# Mutating a minibinder against a bacterial nucleotidyltransferase domain

The starting design is a 77-residue minibinder that lays two helices against its target, a bacterial nucleotidyltransferase domain-containing protein. All the complexes described here are computer models, and every binding outcome is predicted from them rather than measured.

Target sequence: MRLEHGSIEYLRRKLLEIIGAYPELTDCRVFFFGSRVTNQGDERSDIDVGVYGHEPVPSRIWLDIQEAVEELPTLYKIDLVDFQRVSPSFREVALQKVEDIKQP

Starting binder sequence: GRERRRLRRVRKTVRQARLVYRKFRRAYRRAERAGELTESVRASFINVLELMQALIFELLGLSDRLRLEVARALARQ

Predicted structure:
């Protein structure tokens, strides 16, 4: 996907740095999904980022990474979604089209 | 049609719930950093944050099922 304001490559790098600070997330898949990837969004759409490991992300870590992402110097709102905490039907549809950030 | 309008309304409501969750989380983190929370109040805030996020995930699932129903209806036209 492309951003109207700023660099997607910068955002990818920062997301990798934030996730990489947590050994518990080493084997998680991280990816962009949602309306900006499926061409259903607009310039006001949030950026949706999925985190998908073998287990739900521990709550303390989840709150820490959400705060770190929110503090990034970007105009966009970034929503983190733990794919172990969503419904199977949501997961099946969302995974049909993603742009990978981190492979397991 | 009516299904597309319903889907847009549901999606808007989910975005609003995410905004409320983010505002509440930010307020919690500010209070935590300021040292304004006792341990029992901190635990209560964390429980509420987890409940809010769980509800948002349920809403995302419902929104996605509705989107699939709309797509199936359009494919039959």
């Amino acid at each position: 996907m492309r951003l109207e304001h700023g660099s997607i490559e910068y955002l990818r790098r920062k997301l990798l740095e934030i996730i990489g600070a947590y050994p518990e997330l080493t084997d998680c898949r991280v990816f962009f999904f949602g309306s900006r990837v499926t061409n259903q969004g607009d310039e006001r759409s949030d950026i949706d980022v999925g985190v998908y490991g073998h287990e739900p992300v521990p709550s303390r870590i989840w709150l820490d990474i959400q705060e770190a992402v929110e503090e990034l110097p970007t105009l966009y709102k970034i929503d983190l979604v733990d794919f172990q905490r969503v419904s199977p039907s949501f997961r099946e549809v969302a995974l049909q089209k993603v742009e990978d950030i981190k492979q397991p | 049609g009516r299904e597309r309008r319903r889907l847009r309304r549901v999606r808007k409501t989910v975005r609003q719930a995410r905004l409320v969750y983010r505002k509440f989380r930010r307020a919690y983190r500010r209070a935590e950093r300021a040292g304004e929370l006792t341990e029992s109040v901190r635990a209560s805030f964390i429980n509420v944050l987890e409940l809010m996020q769980a509800l948002i995930f349920e809403l995302l699932g419902l929104s996605d099922r509705l989107r699939l129903e709309v797509a199936r209806a359009l494919a039959r036209q």

Helix 1 of the binder presents R18, R22, R25, R26, R29 and R33 to an acidic target surface formed by D46, D48, D64, E67, E70, E71 and D79. On helix 2, binder E50 and Q53 hydrogen-bond to target S59 and W62. Farther along, binder F57, L60, D64 and L68 meet a largely hydrophobic patch that includes target V81, V86, F90 and V93.

Each trial is compared with the parent, meaning the best design so far.

## Trial 1: R33F and R67H

Is the variant carrying R33F and R67H predicted to outperform the parent at binding?

Result: No, it is predicted to underperform by a wide margin. In the parent, binder R33 forms salt bridges with target E67 and E71, while binder R67 only grazes target V93. The variant cannot be placed reliably on the target. Losing the salt bridges is a plausible cause, but the two mutations cannot be judged separately. Neither is kept.

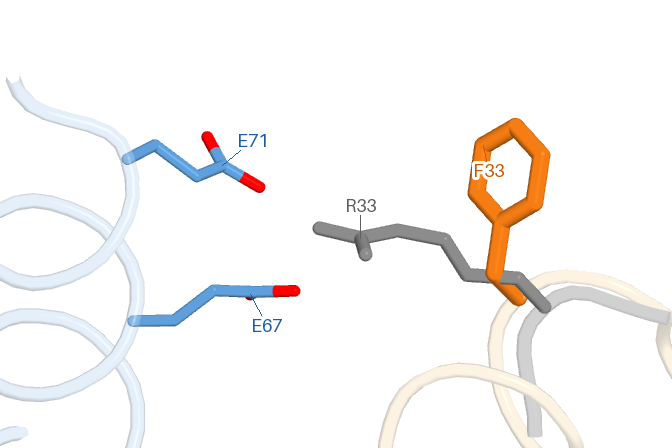
R33F near target E67 and E71, with the variant overlaid on the parent's pose, the old side chain gray, the new one orange and target residues blue. Throughout, dashed lines are the polar contacts of just the one model drawn; the text counts only contacts that most of the models share.

## Trial 2: L68R

What happens to predicted binding when the binder carries L68R?

Result: Predicted binding stays about level. On helix 2, L68 rests against target V93, which arginine only brushes. This hydrophobic contact seems to contribute little, and the parent is retained.

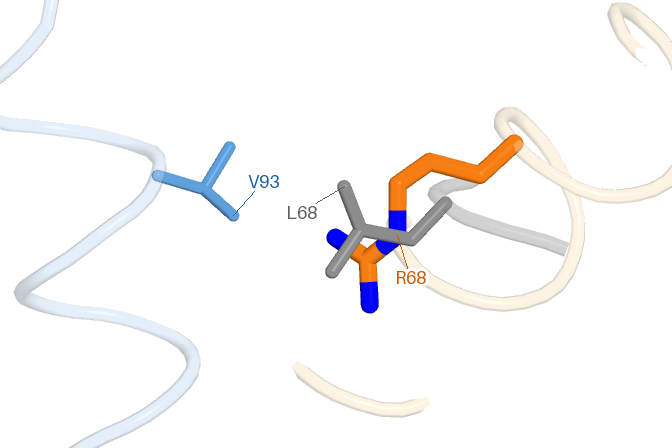
L68R beside target V93.

## Trial 3: R33H

Is the R33H variant expected to bind better or worse than the parent?

Result: Worse; predicted binding drops. Histidine is shorter than arginine and mostly uncharged, so it probably cannot replace the salt bridges to target E67 and E71. The variant's placement is too uncertain to confirm this, and R33 stays.

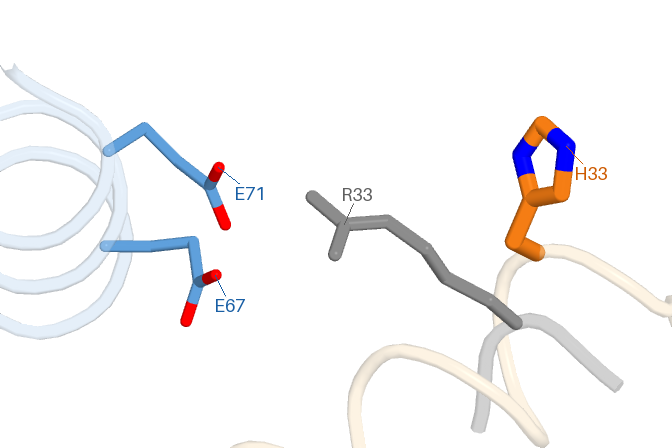
R33H with target E67 and E71.

## Trial 4: L49F and R67M

Claim: the variant with L49F and R67M and the parent are predicted to bind about equally. True or false?

Result: False; the variant is predicted to bind worse. Binder L49 and R67, both on helix 2, make only glancing contact with target L63 and V93, respectively. The variant has no dependable pose, and these faint contacts do not explain the loss. Both mutations are dropped.

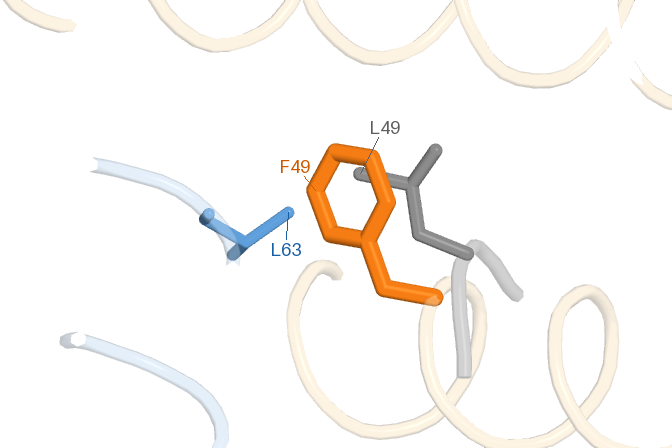
L49F near target L63.

## Trial 5: L60V and L68R

If L60V and L68R are introduced together, what happens to modelled binding?

Result: Modelled binding increases. Binder L60 lies against target F90, whereas the smaller valine has no consistent contact. Binder R68 skims target Q40 and V93.

Elsewhere, binder E58 gains a hydrogen bond to target S87, and binder R18 shifts its packing from target D79 to D46. Binder R33 loses its salt bridge to target E71, binder D64 leaves target V93, and binder R42 approaches the like-charged target R60.

These mixed changes offer no clear explanation. Since L68R alone is neutral, the gain probably comes from L60V or from the combination. The double mutant becomes the parent.

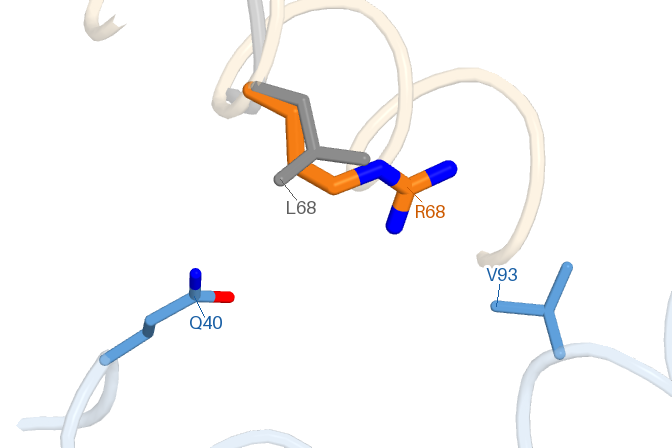
L68R with target Q40 and V93, with the previous binder overlaid on the new pose.

## Trial 6: R25K

Would R25K make predicted binding worse or better?

Result: Far worse, in the prediction. On helix 1, R25 lies against target L63 and Q66 and forms a salt bridge with E70. The lysine variant yields no reliable pose. Lysine keeps the charge, which suggests that arginine's reach and flat guanidinium group also matter. R25 stays.

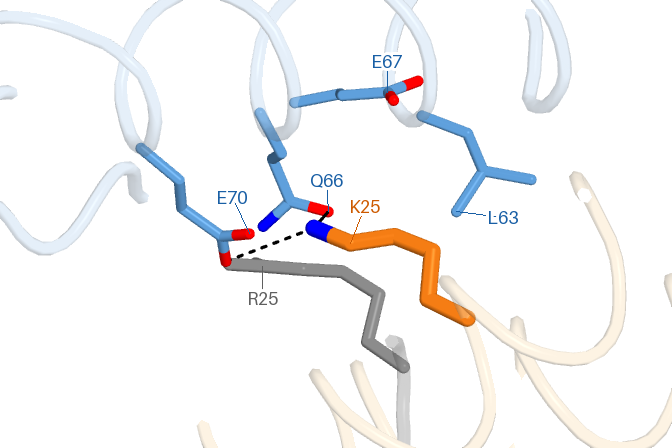
R25K among target L63, Q66, E67 and E70.

## Trial 7: R25L and R26F

Does the variant with R25L and R26F outperform the parent in computed binding?

Result: No, its computed binding is far poorer. Both arginines pair with target E70, and binder R25 also contacts target L63 and Q66. Hydrophobic replacements would leave E70 without these charged partners, although the variant's placement is uncertain and each mutation's share is unknown. Neither is carried forward.

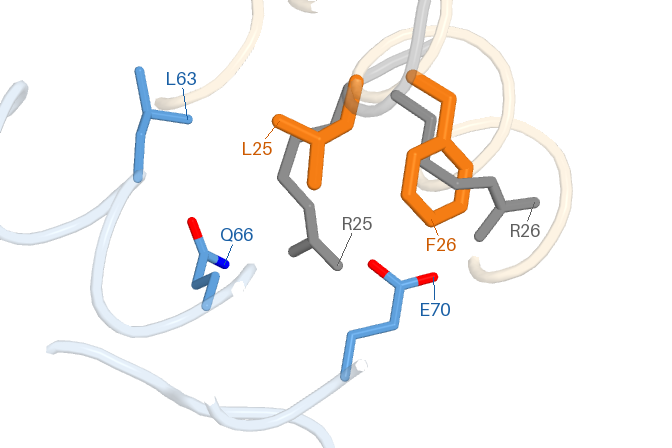
R25L and R26F near target L63, Q66 and E70, with the variant overlaid on the parent's pose.

## Trial 8: Y21Q

How does predicted binding respond when the binder carries Y21Q?

Result: Predicted binding deteriorates sharply. On helix 1, Y21 hydrogen-bonds to target Q66, while the variant gives no trustworthy pose. Glutamine can also form hydrogen bonds, so the length and rigid ring of tyrosine may be what count. Y21 stays.

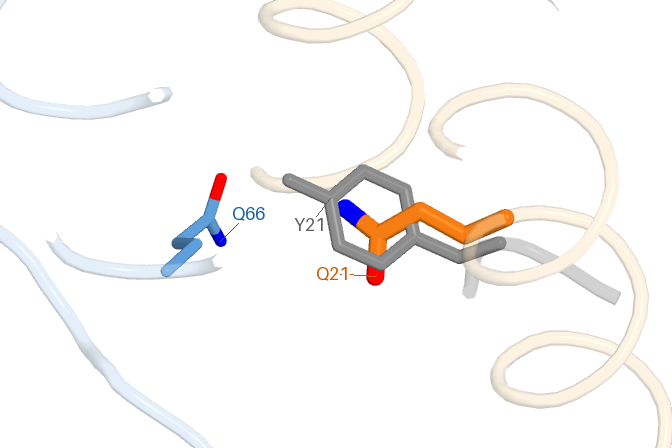
Y21Q beside target Q66.

## Trial 9: R18N and Q53I

Should a variant with R18N and Q53I be expected to bind better or worse than the parent?

Result: Much worse; predicted binding drops steeply. Binder R18 forms salt bridges with target D46, D48 and D79, and binder Q53 hydrogen-bonds to target W62 and the backbone of L80. Asparagine lacks the charge, and an isoleucine side chain cannot hydrogen-bond. Either loss could be responsible, and the variant cannot be positioned with confidence. The parent stands.

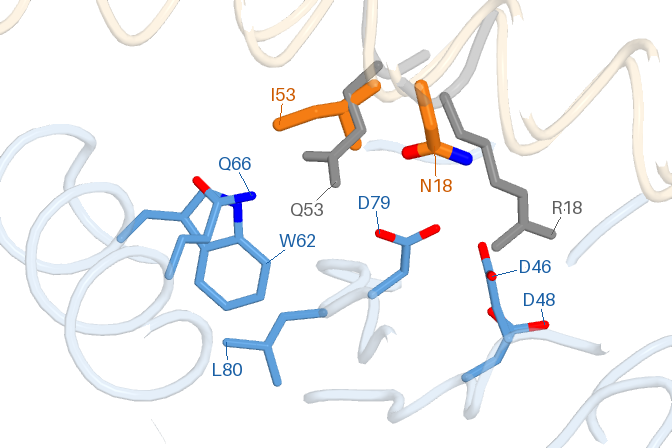
Q53I and R18N with target D46, D48, W62, Q66, D79 and L80, with the variant overlaid on the parent's pose.

## Trial 10: F57N

Claim: the F57N variant and the parent have about equal predicted binding. True or false?

Result: False; the variant is predicted to bind better. On helix 2, F57 sits against target V81 and F90, whereas asparagine meets target V86. Binder V60 now reaches target F90, binder R18 moves its packing from target D46 back to D79, and binder E58 loses its bond to target S87. Removing the bulky ring may let the helix settle more comfortably. F57N joins the parent.

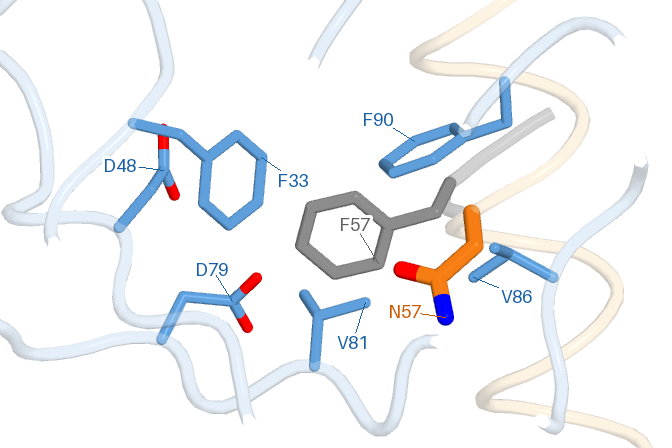
F57N among target F33, D48, D79, V81, V86 and F90.

## Trial 11: R33E

Suppose R33E is introduced. What happens to modelled binding?

Result: Modelled binding decreases. Binder R33 forms a salt bridge with target E67, while glutamate finds no lasting contact. A negative charge is probably unwelcome beside this acidic helix, and the mutation is discarded.

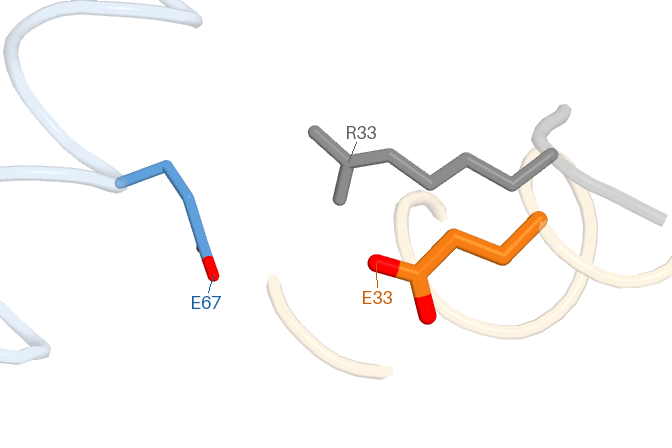
R33E near target E67.

## Trial 12: R68F

Would R68F be expected to weaken binding or strengthen it?

Result: Neither; predicted binding is about the same. Binder R68 only brushes target V93, and phenylalanine makes no persistent contact. Leucine, arginine and phenylalanine all appear tolerable here, suggesting a peripheral position. The parent keeps R68.

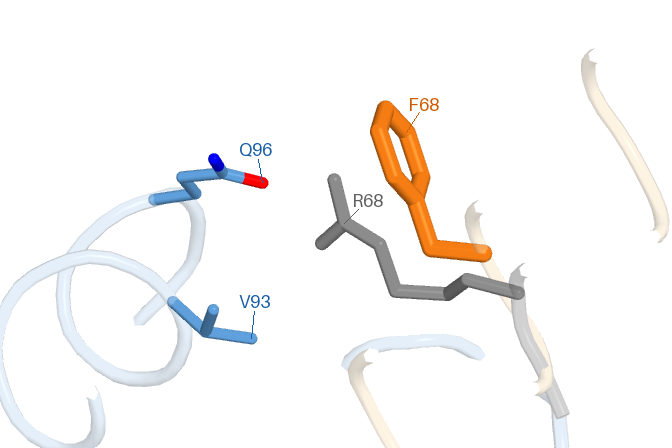
R68F with target V93 and Q96.

## Trial 13: R67E

Is the R67E variant predicted to outperform the parent at binding?

Result: No, they are predicted to perform alike. In this parent, binder R67 lies against target Q40 and hydrogen-bonds to it, whereas glutamate hardly reaches it. That bond appears dispensable in this setting. The parent is unchanged.

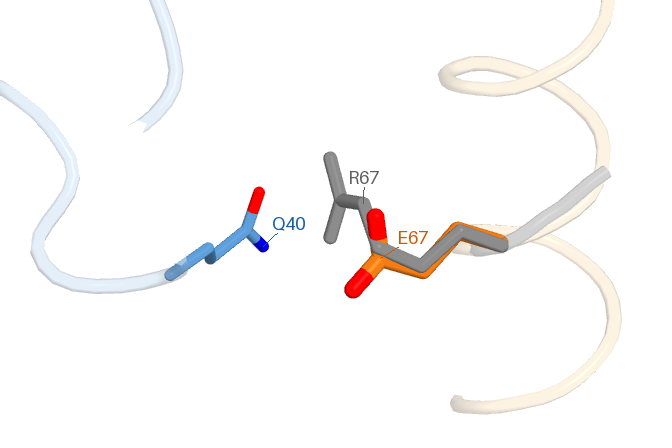
R67E beside target Q40.

## Trial 14: D64L

What happens to predicted binding when the binder carries D64L?

Result: Predicted binding improves greatly. In the parent, binder D64 on helix 2 has no stable target contact. Leucine nestles against target F90, V93 and A94. The likely reason is that aspartate is costly to pull out of water against a nonpolar surface, whereas leucine covers that surface favorably.

Binder R11 also gains a hydrogen bond to target S45, and binder Y21 and R67 gain packing against target Q66 and S35. Hydrogen bonds from binder Q53 to the target L80 backbone and from the R67 side chain to target Q40 are lost. D64L is carried forward.

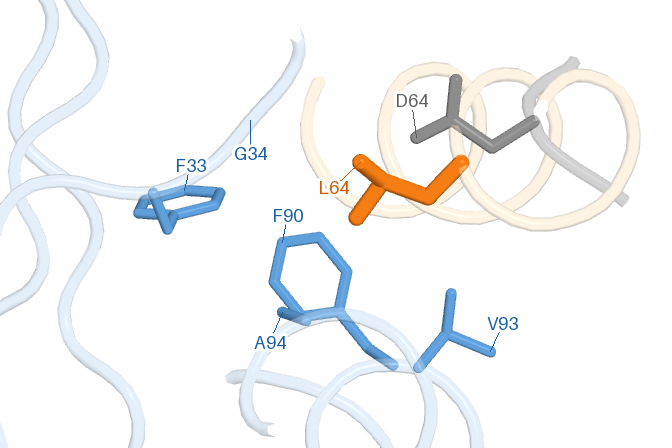
D64L among target F33, G34, F90, V93 and A94.

## Trial 15: R33Y

Is the R33Y variant predicted to bind better or worse than the parent?

Result: Neither; the prediction is about the same. Tyrosine replaces the salt bridge to target E67 with a hydrogen bond and packing against the same residue. Taken with the histidine and glutamate results, this suggests that a long hydrogen-bond donor suffices, even without a charge. The parent keeps R33.

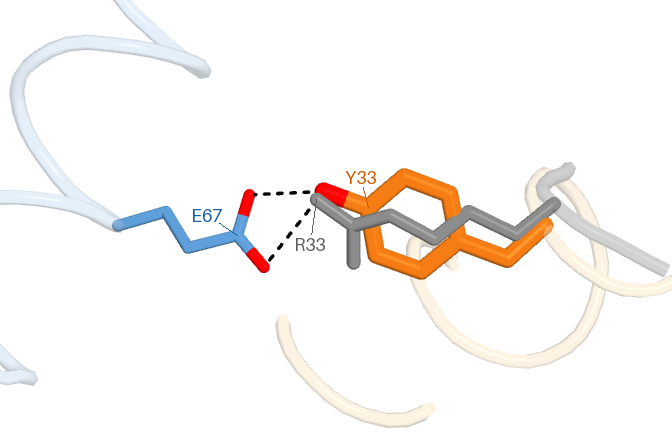
R33Y beside target E67.

## Trial 16: L64Q

Claim: the L64Q variant and the parent bind about equally in the models. True or false?

Result: False; the variant is predicted to bind far worse. Binder L64 covers target F90, V93 and A94, but glutamine merely grazes V93. Binder R67 loses its packing against target S35 and its backbone bond to Q40. Binder R11 trades target S45 for the Q40 backbone, and binder Q53 regains the target L80 backbone.

Glutamine is neutral, so leucine's advantage over aspartate probably depends on hydrophobic packing and goes beyond removing a charge. L64 stays.

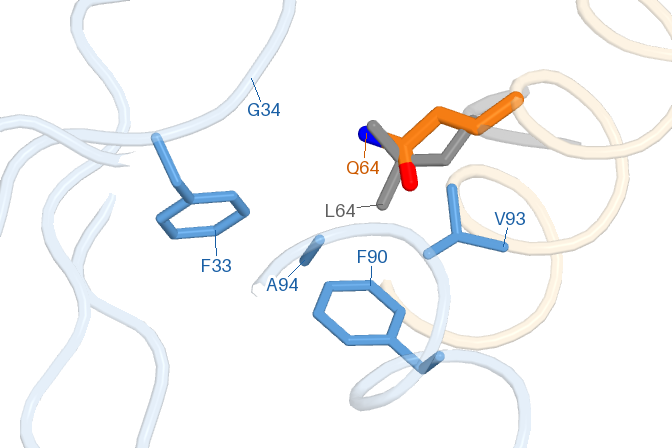
L64Q among target F33, G34, F90, V93 and A94.

## The resulting design

The best design is the one from trial 14, carrying F57N, L60V, D64L and L68R. It is predicted to bind far better than the starting design, and its interface is modelled with confidence.

Final binder sequence: GRERRRLRRVRKTVRQARLVYRKFRRAYRRAERAGELTESVRASFINVLELMQALINELVGLSLRLRREVARALARQ

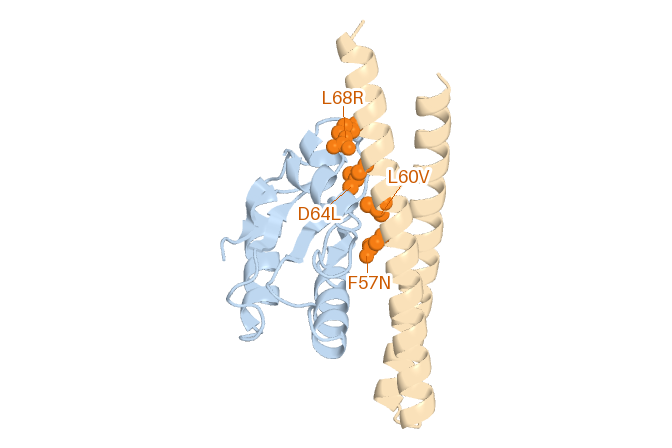
The whole final complex, with the target pale blue, the binder pale orange and side chains that differ from the start as orange spheres.

## What this target wants from a binder

The predictions favor an arginine-rich helix 1 facing the target's acidic surface. Binder R18 and R22 engage the target's aspartate cluster around D79, R25 and R26 pair with target E70, and R29 and R33 reach target E67. Single mutations particularly support arginine at 25 and tyrosine at 21, next to target Q66. Position 33 accepts arginine or tyrosine. Support for R18, R26 and Q53 comes only from contacts and paired mutations, and R22 and R29 are untested.

On helix 2, the predictions most strongly favor hydrophobic leucine at 64, against target F90, V93 and A94. Smaller residues suit the nearby positions: asparagine at 57 and, at least alongside R68, valine at 60. Positions 67 and 68 look more tolerant, although in the final model binder R68 reaches target E92, V93 and Q96.

The changes to avoid, according to these predictions, are lysine at binder position 25, glutamine at 21, histidine or glutamate at 33, and polar side chains such as aspartate or glutamine at 64.